# Antibody Fv design against C1783.01

The target was the uncharacterized FAD-binding protein C1783.01 from Schizosaccharomyces pombe.

Target sequence: YGIFAAPILDVRVLTNPGAVKRTYNLCLDISKYPLLEGKDWKIGGSFGIMPPNSDAEVLHLAHLLKIPQHELYVTKVLRTNGGRWPTIWGEDKPRCLYTSLYHIFKWCSDFISKPPTKSLIRLLAEHTLNPVEKSVLLALSDFRQDESYCRICTQSCVTLPDILEAFPSCHPPVDHLISALPQLMPRWYSISNDPSLANKRLEMAFTVQEYHSPNGQSRTGICTGFLEDLALAFLKARHDGSLANKKFTVPMFRGVQQNPFAK

Starting Fv, with heavy (HC) and light (LC) chains each numbered sequentially: VH: EVQLVQSGAEVKKPGESLRISCKGSGYTFTEYYMHWVRQAPGQGLEWMGGISPNSGGTGYNQKFKGRVTISADKSISTAYLQWSSLKASDTAMYYCARSYLLGYEQSWFDPWGQGTLVTVSS VL: AIQLTQSPSSLSASVGDRVTITCSATQSLSYMHWYLQKPGQSPQLLIYLGSDRASGVPDRFSGSGSGTDFTLKISRVEAEDVGVYYCMQSLQYPWTFGQGTKVEIK

Folding the sequences together gives this model.
């Protein structure tokens, strides 16, 4: 399956007055989605959205890694050891990628939604010059105990940028870092209408997921934050009368269908 | 040309019931939320509550919860504010206002109705 | 609830003066909305999303700020700018307004 750029046809705010959470409905144009012969969308089915990291997060990470802005966008040949990059199906074959560090961080690397693994923290420790900073990172990565790692990294929602900020003498090689980072994974949503009856339109609802960083900043989930940004930009363009001059698309793909009789 | 037209001024006695209305025109009524805002004489603005006309879902400022009922009839593009038992302290100007966007921080009132003056005195 | 405090509570200005109204919030916000209530009229939207002018609002009006401190500025006040100015937040229900700033024009 390829990723399809589904145009947004409509946005509706579903949040009731007084609600603590924000909820939206998106209507997507799937009329040009490539389907297998004789197959159509099914009610109660699912689909995946491939959310990118925000440009702000990518540029912030590049700054922390001391990547010059012009090098961030240069096309490079990157060799993989196996097929998780940049695939959603887990292709296992090694290959060469012709891409940029920007594209890798934007679409392929998950450095926000999960705390760094102990293996990643060990890589960071190996490239940390300050002895005090190094000893802290080594303690966090110690496989013999989990107490410090769970308390600091998991429970506090620590991200790779948070660690790079806290440990300024840490300078990992970028190619090693890319190899160690988890892949961005799709987020799965239920189809809330019957697209076969709605003539190639797909509706979905989502609620914005919010959390707080260790220093108290409000953060949103990668996918629901991305969808909210699109929804709000669409609504503003409709308000301003500029909607016809703009395109809003959601990168999506049809889910793997379960046997409908094996619920 | 979006317009909100409210029902006329009311003079009531304490304990009486009252329902005032706000009719929207020039837009799709069910695609926007409708809110009620109170202005007591010589005072500022207070959000009372709002309604989604499509779903009927309501939310109230705790100060007014249980004292007023907000409803809508989407077939005639009209929202309502209702008291079962008025008090003299309910004397105020009442505005309806449409909210354009309902994301947090990205909602504002445009337009406002002309206001309905409610006077409650013995 | 998020409280909004406007300053000053009232002011008197001459035509052509620069007017600055501030709105301080008890919690951090990204955007402030501003309304003008002219004498005997309902409120009208002036500024939304912190700095965007509503349709028909002259460019002498501007909004700025972030965090807890927001400002509305009138670069050169005109006689028609008389009324009460309100800031409003929509981050958290109940939505709240500032207490108002009365502007009189000499």
């Amino acid at each position: 399956y390829g990723i399809f750029a589904a145009p947004i046809l409509d946005v509706r705010v579903l949040t009731n007055p007084g609600a603590v959470k924000r909820t939206y409905n998106l209507c997507l144009d799937i009329s040009k989605y490539p389907l297998l012969e004789g197959k159509d969308w099914k009610i109660g089915g699912s689909f995946g959205i491939m959310p990118p990291n925000s440009d702000a997060e990518v540029l912030h990470l590049a700054h922390l890694l001391k990547i010059p802005q012009h090098e961030l966008y240069v096309t490079k040949v990157l060799r993989t050891n196996g097929g998780r990059w940049p695939t959603i199906w887990g292709e296992d074959k090694p290959r060469c990628l012709y891409t940029s560090l920007y594209h890798i961080f934007k679409w392929c690397s998950d450095f926000i939604s999960k705390p760094p693994t102990k293996s990643l923290i060990r890589l960071l420790a190996e490239h940390t010059l300050n002895p005090v900073e190094k000893s802290v990172l080594l303690a966090l990565s110690d496989f013999r105990q989990d107490e410090s790692y769970c308390r600091i990294c998991t429970q506090s929602c620590v991200t790779l940028p948070d660690i790079l900020e806290a440990f300024p003498s840490c300078h990992p090689p970028v190619d090693h870092l890319i190899s160690a980072l988890p892949q961005l994974m799709p987020r799965w949503y239920s189809i809330s209408n019957d697209p076969s009856l709605a003539n190639k339109r797909l509706e979905m609802a989502f609620t914005v997921q919010e959390y707080h960083s260790p220093n108290g900043q409000s953060r949103t989930g990668i996918c629901t934050g991305f969808l909210e940004d699109l929804a709000l930009a669409f609504l503003k363009a409709r308000h301003d009368g500029s909607l016809a001059n703009k395109k809003f698309t959601v990168p999506m793909f049809r889910g793997v269908q379960q046997n409908p009789f094996a619920k | 040309e979006v317009q909100l037209v409210q029902s006329g001024a009311e003079v009531k006695k304490p304990g009486e019931s009252l329902r005032i209305s706000c009719k929207g025109s020039g837009y799709t009524f069910t695609e926007y939320y409708m809110h009620w805002v109170r202005q007591a004489p010589g005072q500022g603005l207070e959000w009372m509550g709002g309604i989604s006309p499509n779903s009927g879902g309501t939310g109230y400022n705790q100060k007014f919860k249980g004292r007023v009922t907000i409803s809508a009839d989407k077939s005639i593009s009209t929202a309502y504010l209702q008291w079962s038992s008025l008090k003299a302290s309910d004397t105020a100007m009442y505005y309806c206002a449409r909210s354009y966007l309902l994301g947090y921080e990205q909602s504002w009132f445009d337009p406002w109705g002309q206001g309905t003056l409610v006077t409650v005195s013995s | 609830a998020i409280q909004l405090t406007q300053s000053p509570s009232s002011l008197s200005a001459s035509v052509g003066d620069r007017v600055t109204i501030t709105c301080s919030a008890t919690q951090s916000l990204s955007y402030m909305h501003w309304y003008l209530q002219k004498p005997g009229q309902s409120p009208q939207l002036l500024i939304y999303l912190g700095s965007d002018r509503a349709s028909g609002v002259p460019d002498r009006f501007s909004g700025s700020g972030s965090g807890t401190d927001f400002t509305l500025k009138i670069s050169r006040v005109e006689a028609e700018d008389v009324g009460v100015y309100y800031c409003m937040q929509s981050l958290q229900y109940p939505w709240t307004f500032g207490q108002g700033t009365k502007v009189e024009i000499k």

All structures and outcomes here were computed predictions, and none was measured experimentally.

## CDR-H3 and CDR-H1

The first mutant changed HC tyrosine 104 to valine. The starting Fv, the initial baseline, had no reliable placement on the target, so the tyrosine had no assignable contacts. Relative to the baseline, the substitution gave an equally poor predicted binder. The smaller side chain left the placement unresolved and was not kept.

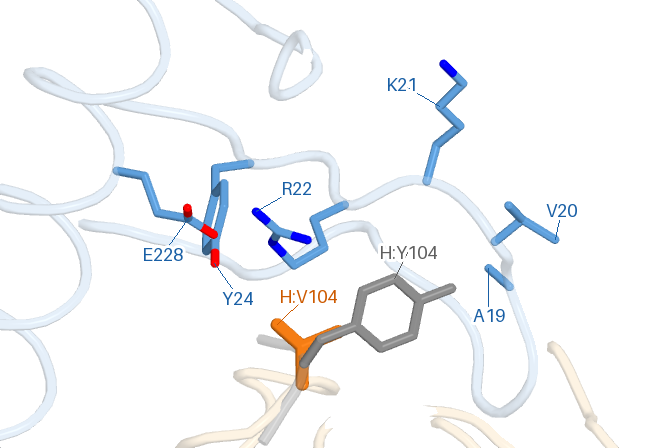
HC tyrosine 104 (gray) to valine (orange), with target residues including Arg22, Tyr24 and Glu228 in blue. Each close-up shows one of several predicted models, with close polar atoms joined by dashes; the text goes by what most predictions agree on, which may be fewer bonds.

Next came HC tyrosine 33 to leucine in CDR-H1, where contacts were likewise unknown. The substitution left the modelled complex as poor as before. With no dependable structure to interpret for either version, HC Tyr33 stayed.

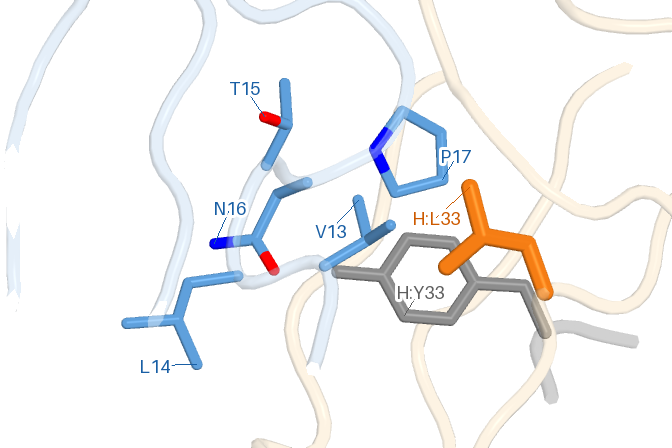
HC tyrosine 33 to leucine, beside target Val13 through Pro17.

HC leucine 101 to tyrosine replaced another CDR-H3 residue without defined partners. There was reason to expect much stronger binding, and this mutant became the baseline. The Fv now settled on the target, with HC Tyr101 lying against target Val13 and Tyr24 and hydrogen bonding to the latter. Tyrosine probably suited this patch by offering a polar group as well as a packing surface.

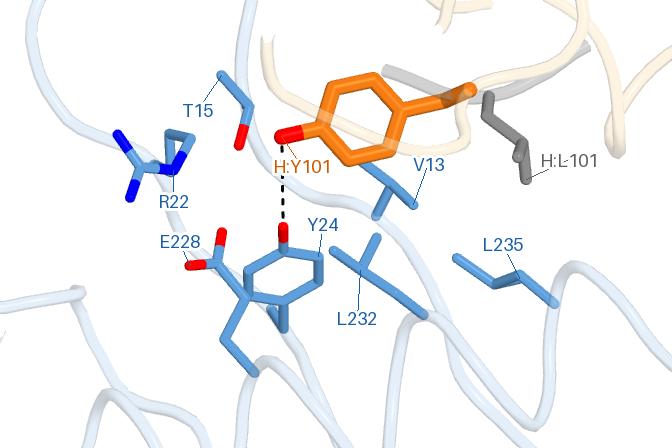
HC leucine 101 to tyrosine, with target Val13, Tyr24 and Leu232 among the residues shown.

A double mutant took HC tyrosine 101 to aspartate and HC glutamate 105 to glycine. The tyrosine had met target Val13 and Tyr24, while the glutamate had no lasting partner. The pair probably made a poorer predicted binder than the baseline and was dropped. The Fv could no longer be placed reliably, perhaps because the ring was lost or because glycine loosened the loop.

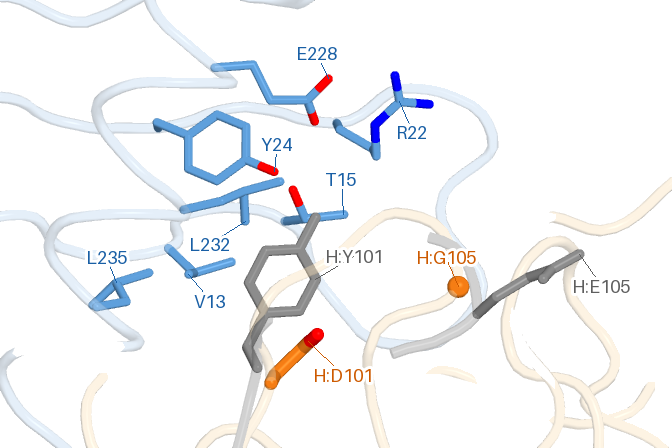
HC tyrosine 101 to aspartate and glutamate 105 to glycine, near target Val13, Arg22 and Tyr24.

HC tyrosine 101 to methionine altered the same contact with target Val13 and Tyr24, this time alone. It greatly destabilized the modelled complex, so tyrosine stayed. No clear binding arrangement remained, suggesting that hydrophobic bulk at this position was not enough.

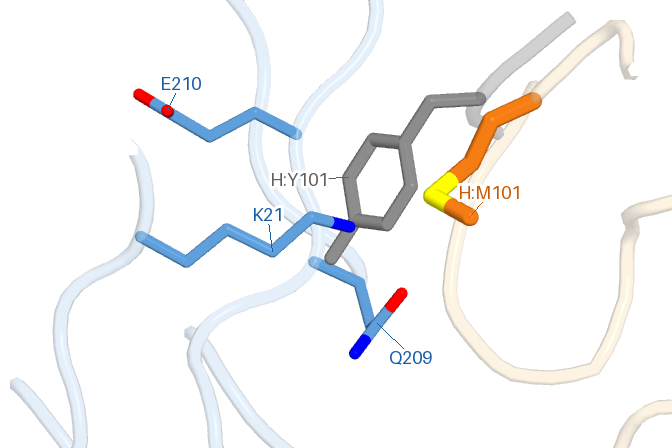
HC tyrosine 101 to methionine, with the old binder overlaid on the new pose, near target Lys21, Gln209 and Glu210.

The next mutant combined HC tyrosine 100 to histidine, tyrosine 101 to asparagine and tyrosine 104 to arginine. HC Tyr100 had rested on target Leu235 and His239, hydrogen bonding to Arg238 and the Leu235 backbone. HC Tyr101 had held target Val13 and Tyr24, while HC Tyr104 only grazed target Arg22. Much stronger binding was expected, and all three substitutions entered the baseline.

The Fv shifted, with HC His100 against target His239 and HC Asn101 against target Val13. HC Arg104 formed a salt bridge with target Glu228, lay along Arg22 and Leu232, and used its own backbone to hydrogen bond to Tyr24. HC Leu102 gained contact with target His239, and HC Gln106 packed against target Leu232 and hydrogen bonded to its backbone. Meanwhile HC Glu31 lost its packing and salt bridge with target Arg238, and HC Ser55 its hydrogen bond to target Asn16. The new contacts plausibly outweighed these losses and the repulsion between HC Arg104 and target Arg22, although no single substitution could be credited.

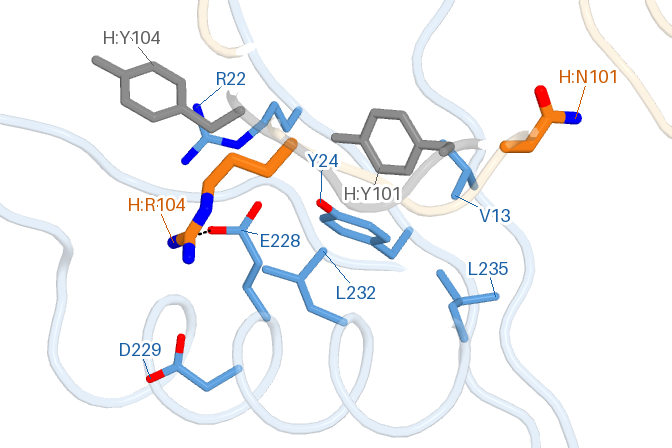
HC tyrosine 104 to arginine and tyrosine 101 to asparagine, near target Val13, Arg22, Tyr24, Glu228 and Leu232.

## The LC loops and their HC neighbours

Another mutant changed HC glycine 57 to serine, HC histidine 100 to serine and LC tyrosine 93 to histidine. On the target, the glycine had brushed Asn16 and Pro17, HC His100 had met His239, and the tyrosine had covered Pro17 and Gly18. Relative to the baseline, this was a far poorer predicted binder, and it was discarded. Its placement became uncertain, possibly because packing was weakened at two separate patches.

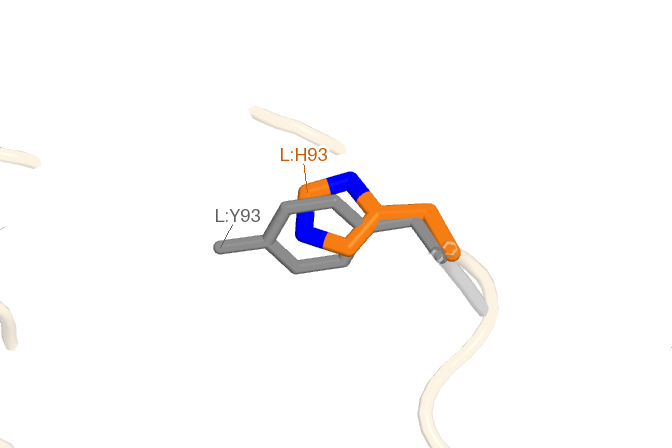
LC tyrosine 93 to histidine, with the old binder overlaid on the new pose and no target residue in range.

HC serine 107 to asparagine was then combined with LC leucine 49 to phenylalanine and LC leucine 91 to tyrosine. Only LC Leu49 had a consistent partner, target Lys236. The set left predicted stability about unchanged and was not adopted. LC Phe49 still lay against target Lys236, LC Tyr91 just reached target Arg22, Glu210 and Ser218, and HC Asn107 found no regular partner. Either hydrophobic residue at LC 49 apparently suited the lysine's hydrocarbon stem.

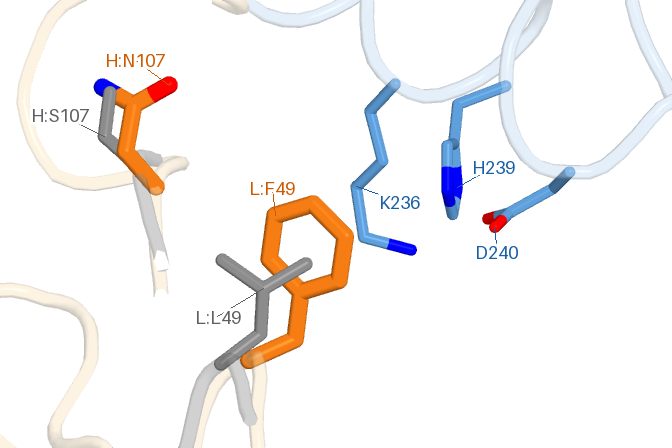
LC leucine 49 to phenylalanine and HC serine 107 to asparagine, with target Lys236, His239 and Asp240.

The following mutant took HC histidine 100 to tyrosine, asparagine 101 to isoleucine and arginine 104 to tyrosine. These had engaged target His239, Val13 and the patch around Glu228, respectively. There was reason to expect much weaker binding, so the baseline stood. No trustworthy placement emerged, and losing the salt bridge may have contributed. However, this sequence differed from the earlier HC Tyr101 baseline only by its isoleucine, suggesting again that a purely nonpolar residue fitted poorly there.

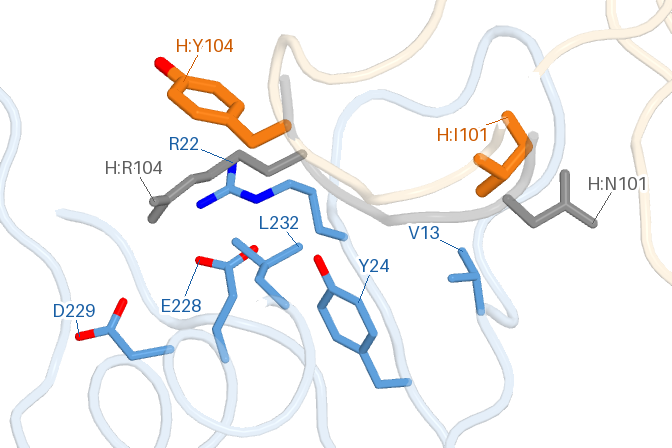
HC arginine 104 to tyrosine and asparagine 101 to isoleucine, near target Val13, Tyr24 and Glu228.

Four substitutions came together next: HC asparagine 101 to aspartate, HC serine 107 to asparagine, LC glutamine 27 to arginine and LC leucine 91 to tyrosine. Only HC Asn101 had held a contact, with target Val13. The set made a slightly better predicted binder and became the baseline. HC Asp101 stayed on target Val13, HC Asn107 had no persistent contact, LC Arg27 grazed target Ser218, and LC Tyr91 skimmed target Arg22 and Glu210. These light contacts did not clearly explain the gain, but aspartate at HC 101 was tolerated in this remodelled loop.

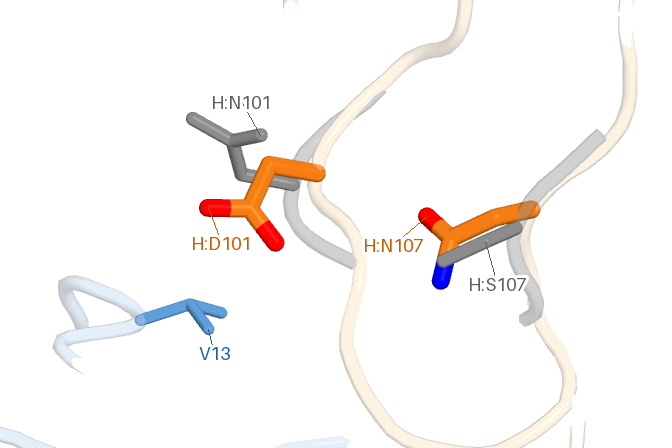
HC asparagine 101 to aspartate and serine 107 to asparagine, with target Val13.

## Framework, loop bases and CDR-H2

HC glutamine 62 to tyrosine, in the framework, was paired with LC serine 90 to threonine. Neither original residue had consistently touched the target. The modelled complex was about as stable as before, and the pair was not kept. Neither new residue engaged the target, and HC Tyr33 lost its packing against target Pro17 at little apparent cost.

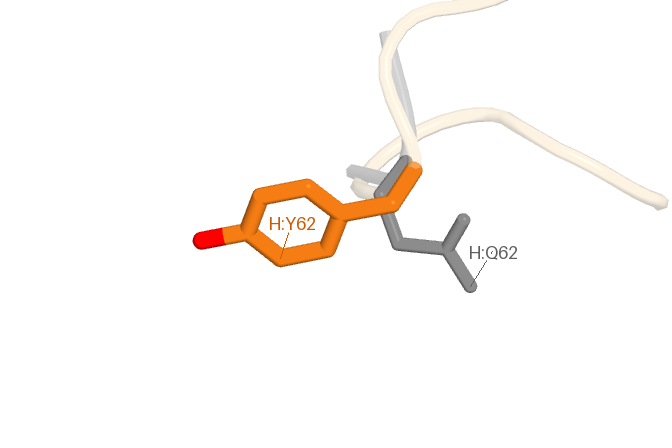
HC glutamine 62 to tyrosine, with no target residue close enough to show.

Another pair changed HC serine 99 to threonine and LC arginine 27 to glutamine. The serine had no regular partner, and the arginine had brushed target Ser218. Binding was expected to be far weaker, and both were rejected. The Fv lost its defined placement, which the old contacts did not explain. Earlier mutants had docked with LC Gln27, so threonine's branch may have disturbed the base of CDR-H3, though it was not tested alone.

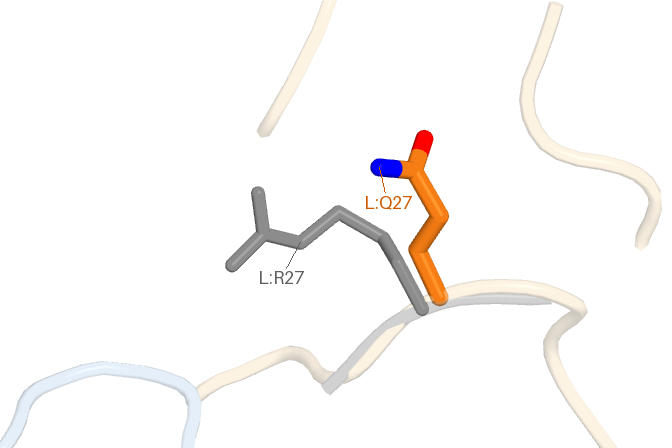
LC arginine 27 to glutamine, with the old binder overlaid on the new pose and no target residue nearby.

HC serine 52 to asparagine altered a CDR-H2 residue that had lightly touched target Pro17. Relative to the baseline, it made a much poorer predicted binder, so serine stayed. No reliable arrangement remained, perhaps because there was too little room for a larger side chain beside the target loop.

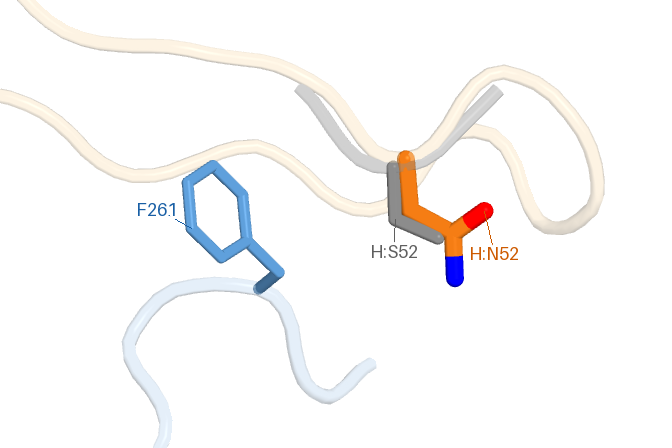
HC serine 52 to asparagine, with the old binder overlaid on the new pose, near target Phe261.

HC glutamine 62 to tyrosine was also tried with HC serine 99 to alanine, both at positions without lasting target contacts. The pair left predicted stability essentially unchanged and was not carried forward. Neither new residue gained a steady partner. HC Tyr33 gained packing on target Thr15 and a hydrogen bond to the Val13 backbone, HC His35 met target Pro17, and HC Arg104 lost its packing against target Glu228. Small size seemed to matter more than a hydroxyl at HC 99.

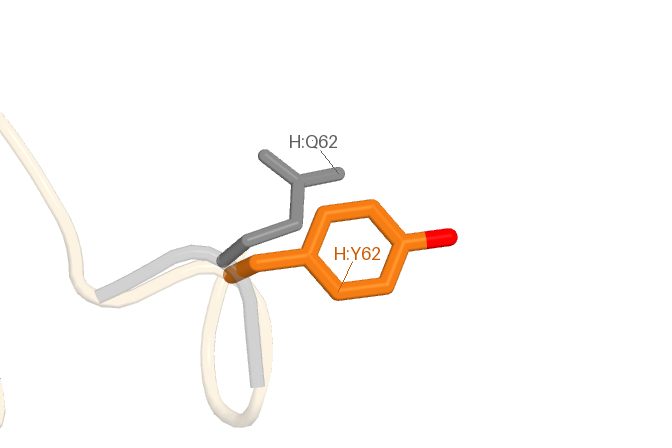
HC glutamine 62 to tyrosine, with no target residue within drawing distance.

## The whole interface

The best design was the baseline set by the four-substitution mutant. It differed from the start by HC His100, Asp101, Arg104 and Asn107, and LC Arg27 and Tyr91. It was predicted to bind far better than the starting Fv, with moderate confidence in its interface.

Final sequence: VH: EVQLVQSGAEVKKPGESLRISCKGSGYTFTEYYMHWVRQAPGQGLEWMGGISPNSGGTGYNQKFKGRVTISADKSISTAYLQWSSLKASDTAMYYCARSHDLGREQNWFDPWGQGTLVTVSS VL: AIQLTQSPSSLSASVGDRVTITCSATRSLSYMHWYLQKPGQSPQLLIYLGSDRASGVPDRFSGSGSGTDFTLKISRVEAEDVGVYYCMQSYQYPWTFGQGTKVEIK

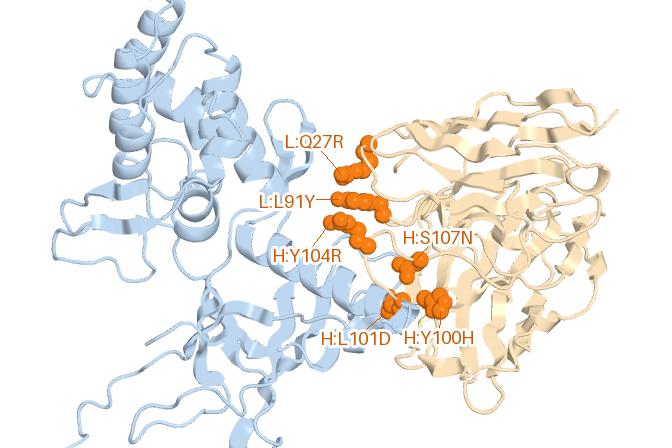
The final complex, with the target pale blue, the binder pale orange and side chains that differ from the start as orange spheres.

The predictions favored an interface carried by CDR-H3. At HC 104 they favored a long, positive side chain reaching target Glu228 while packing against Arg22 and Leu232. HC His100, Leu102 and Trp108 supplied rings and hydrophobic surface around target His239, and HC Gln106 offered a hydrogen bond to the Leu232 backbone. HC 101, against target Val13, fared best with a polar group: tyrosine in the original loop, and asparagine or aspartate alongside HC His100 and Arg104.

Around that core, the favored design held target Pro17 with the rings of HC Tyr33 and LC Tyr93 and the backbone of HC Gly59, while leucine or phenylalanine at LC 49 covered target Lys236. The predictions argued against nonpolar side chains at HC 101 and asparagine at HC 52. Less certainly, because the substitutions came in groups, they disfavored threonine at HC 99 and replacing HC His100, HC Arg104 or LC Tyr93.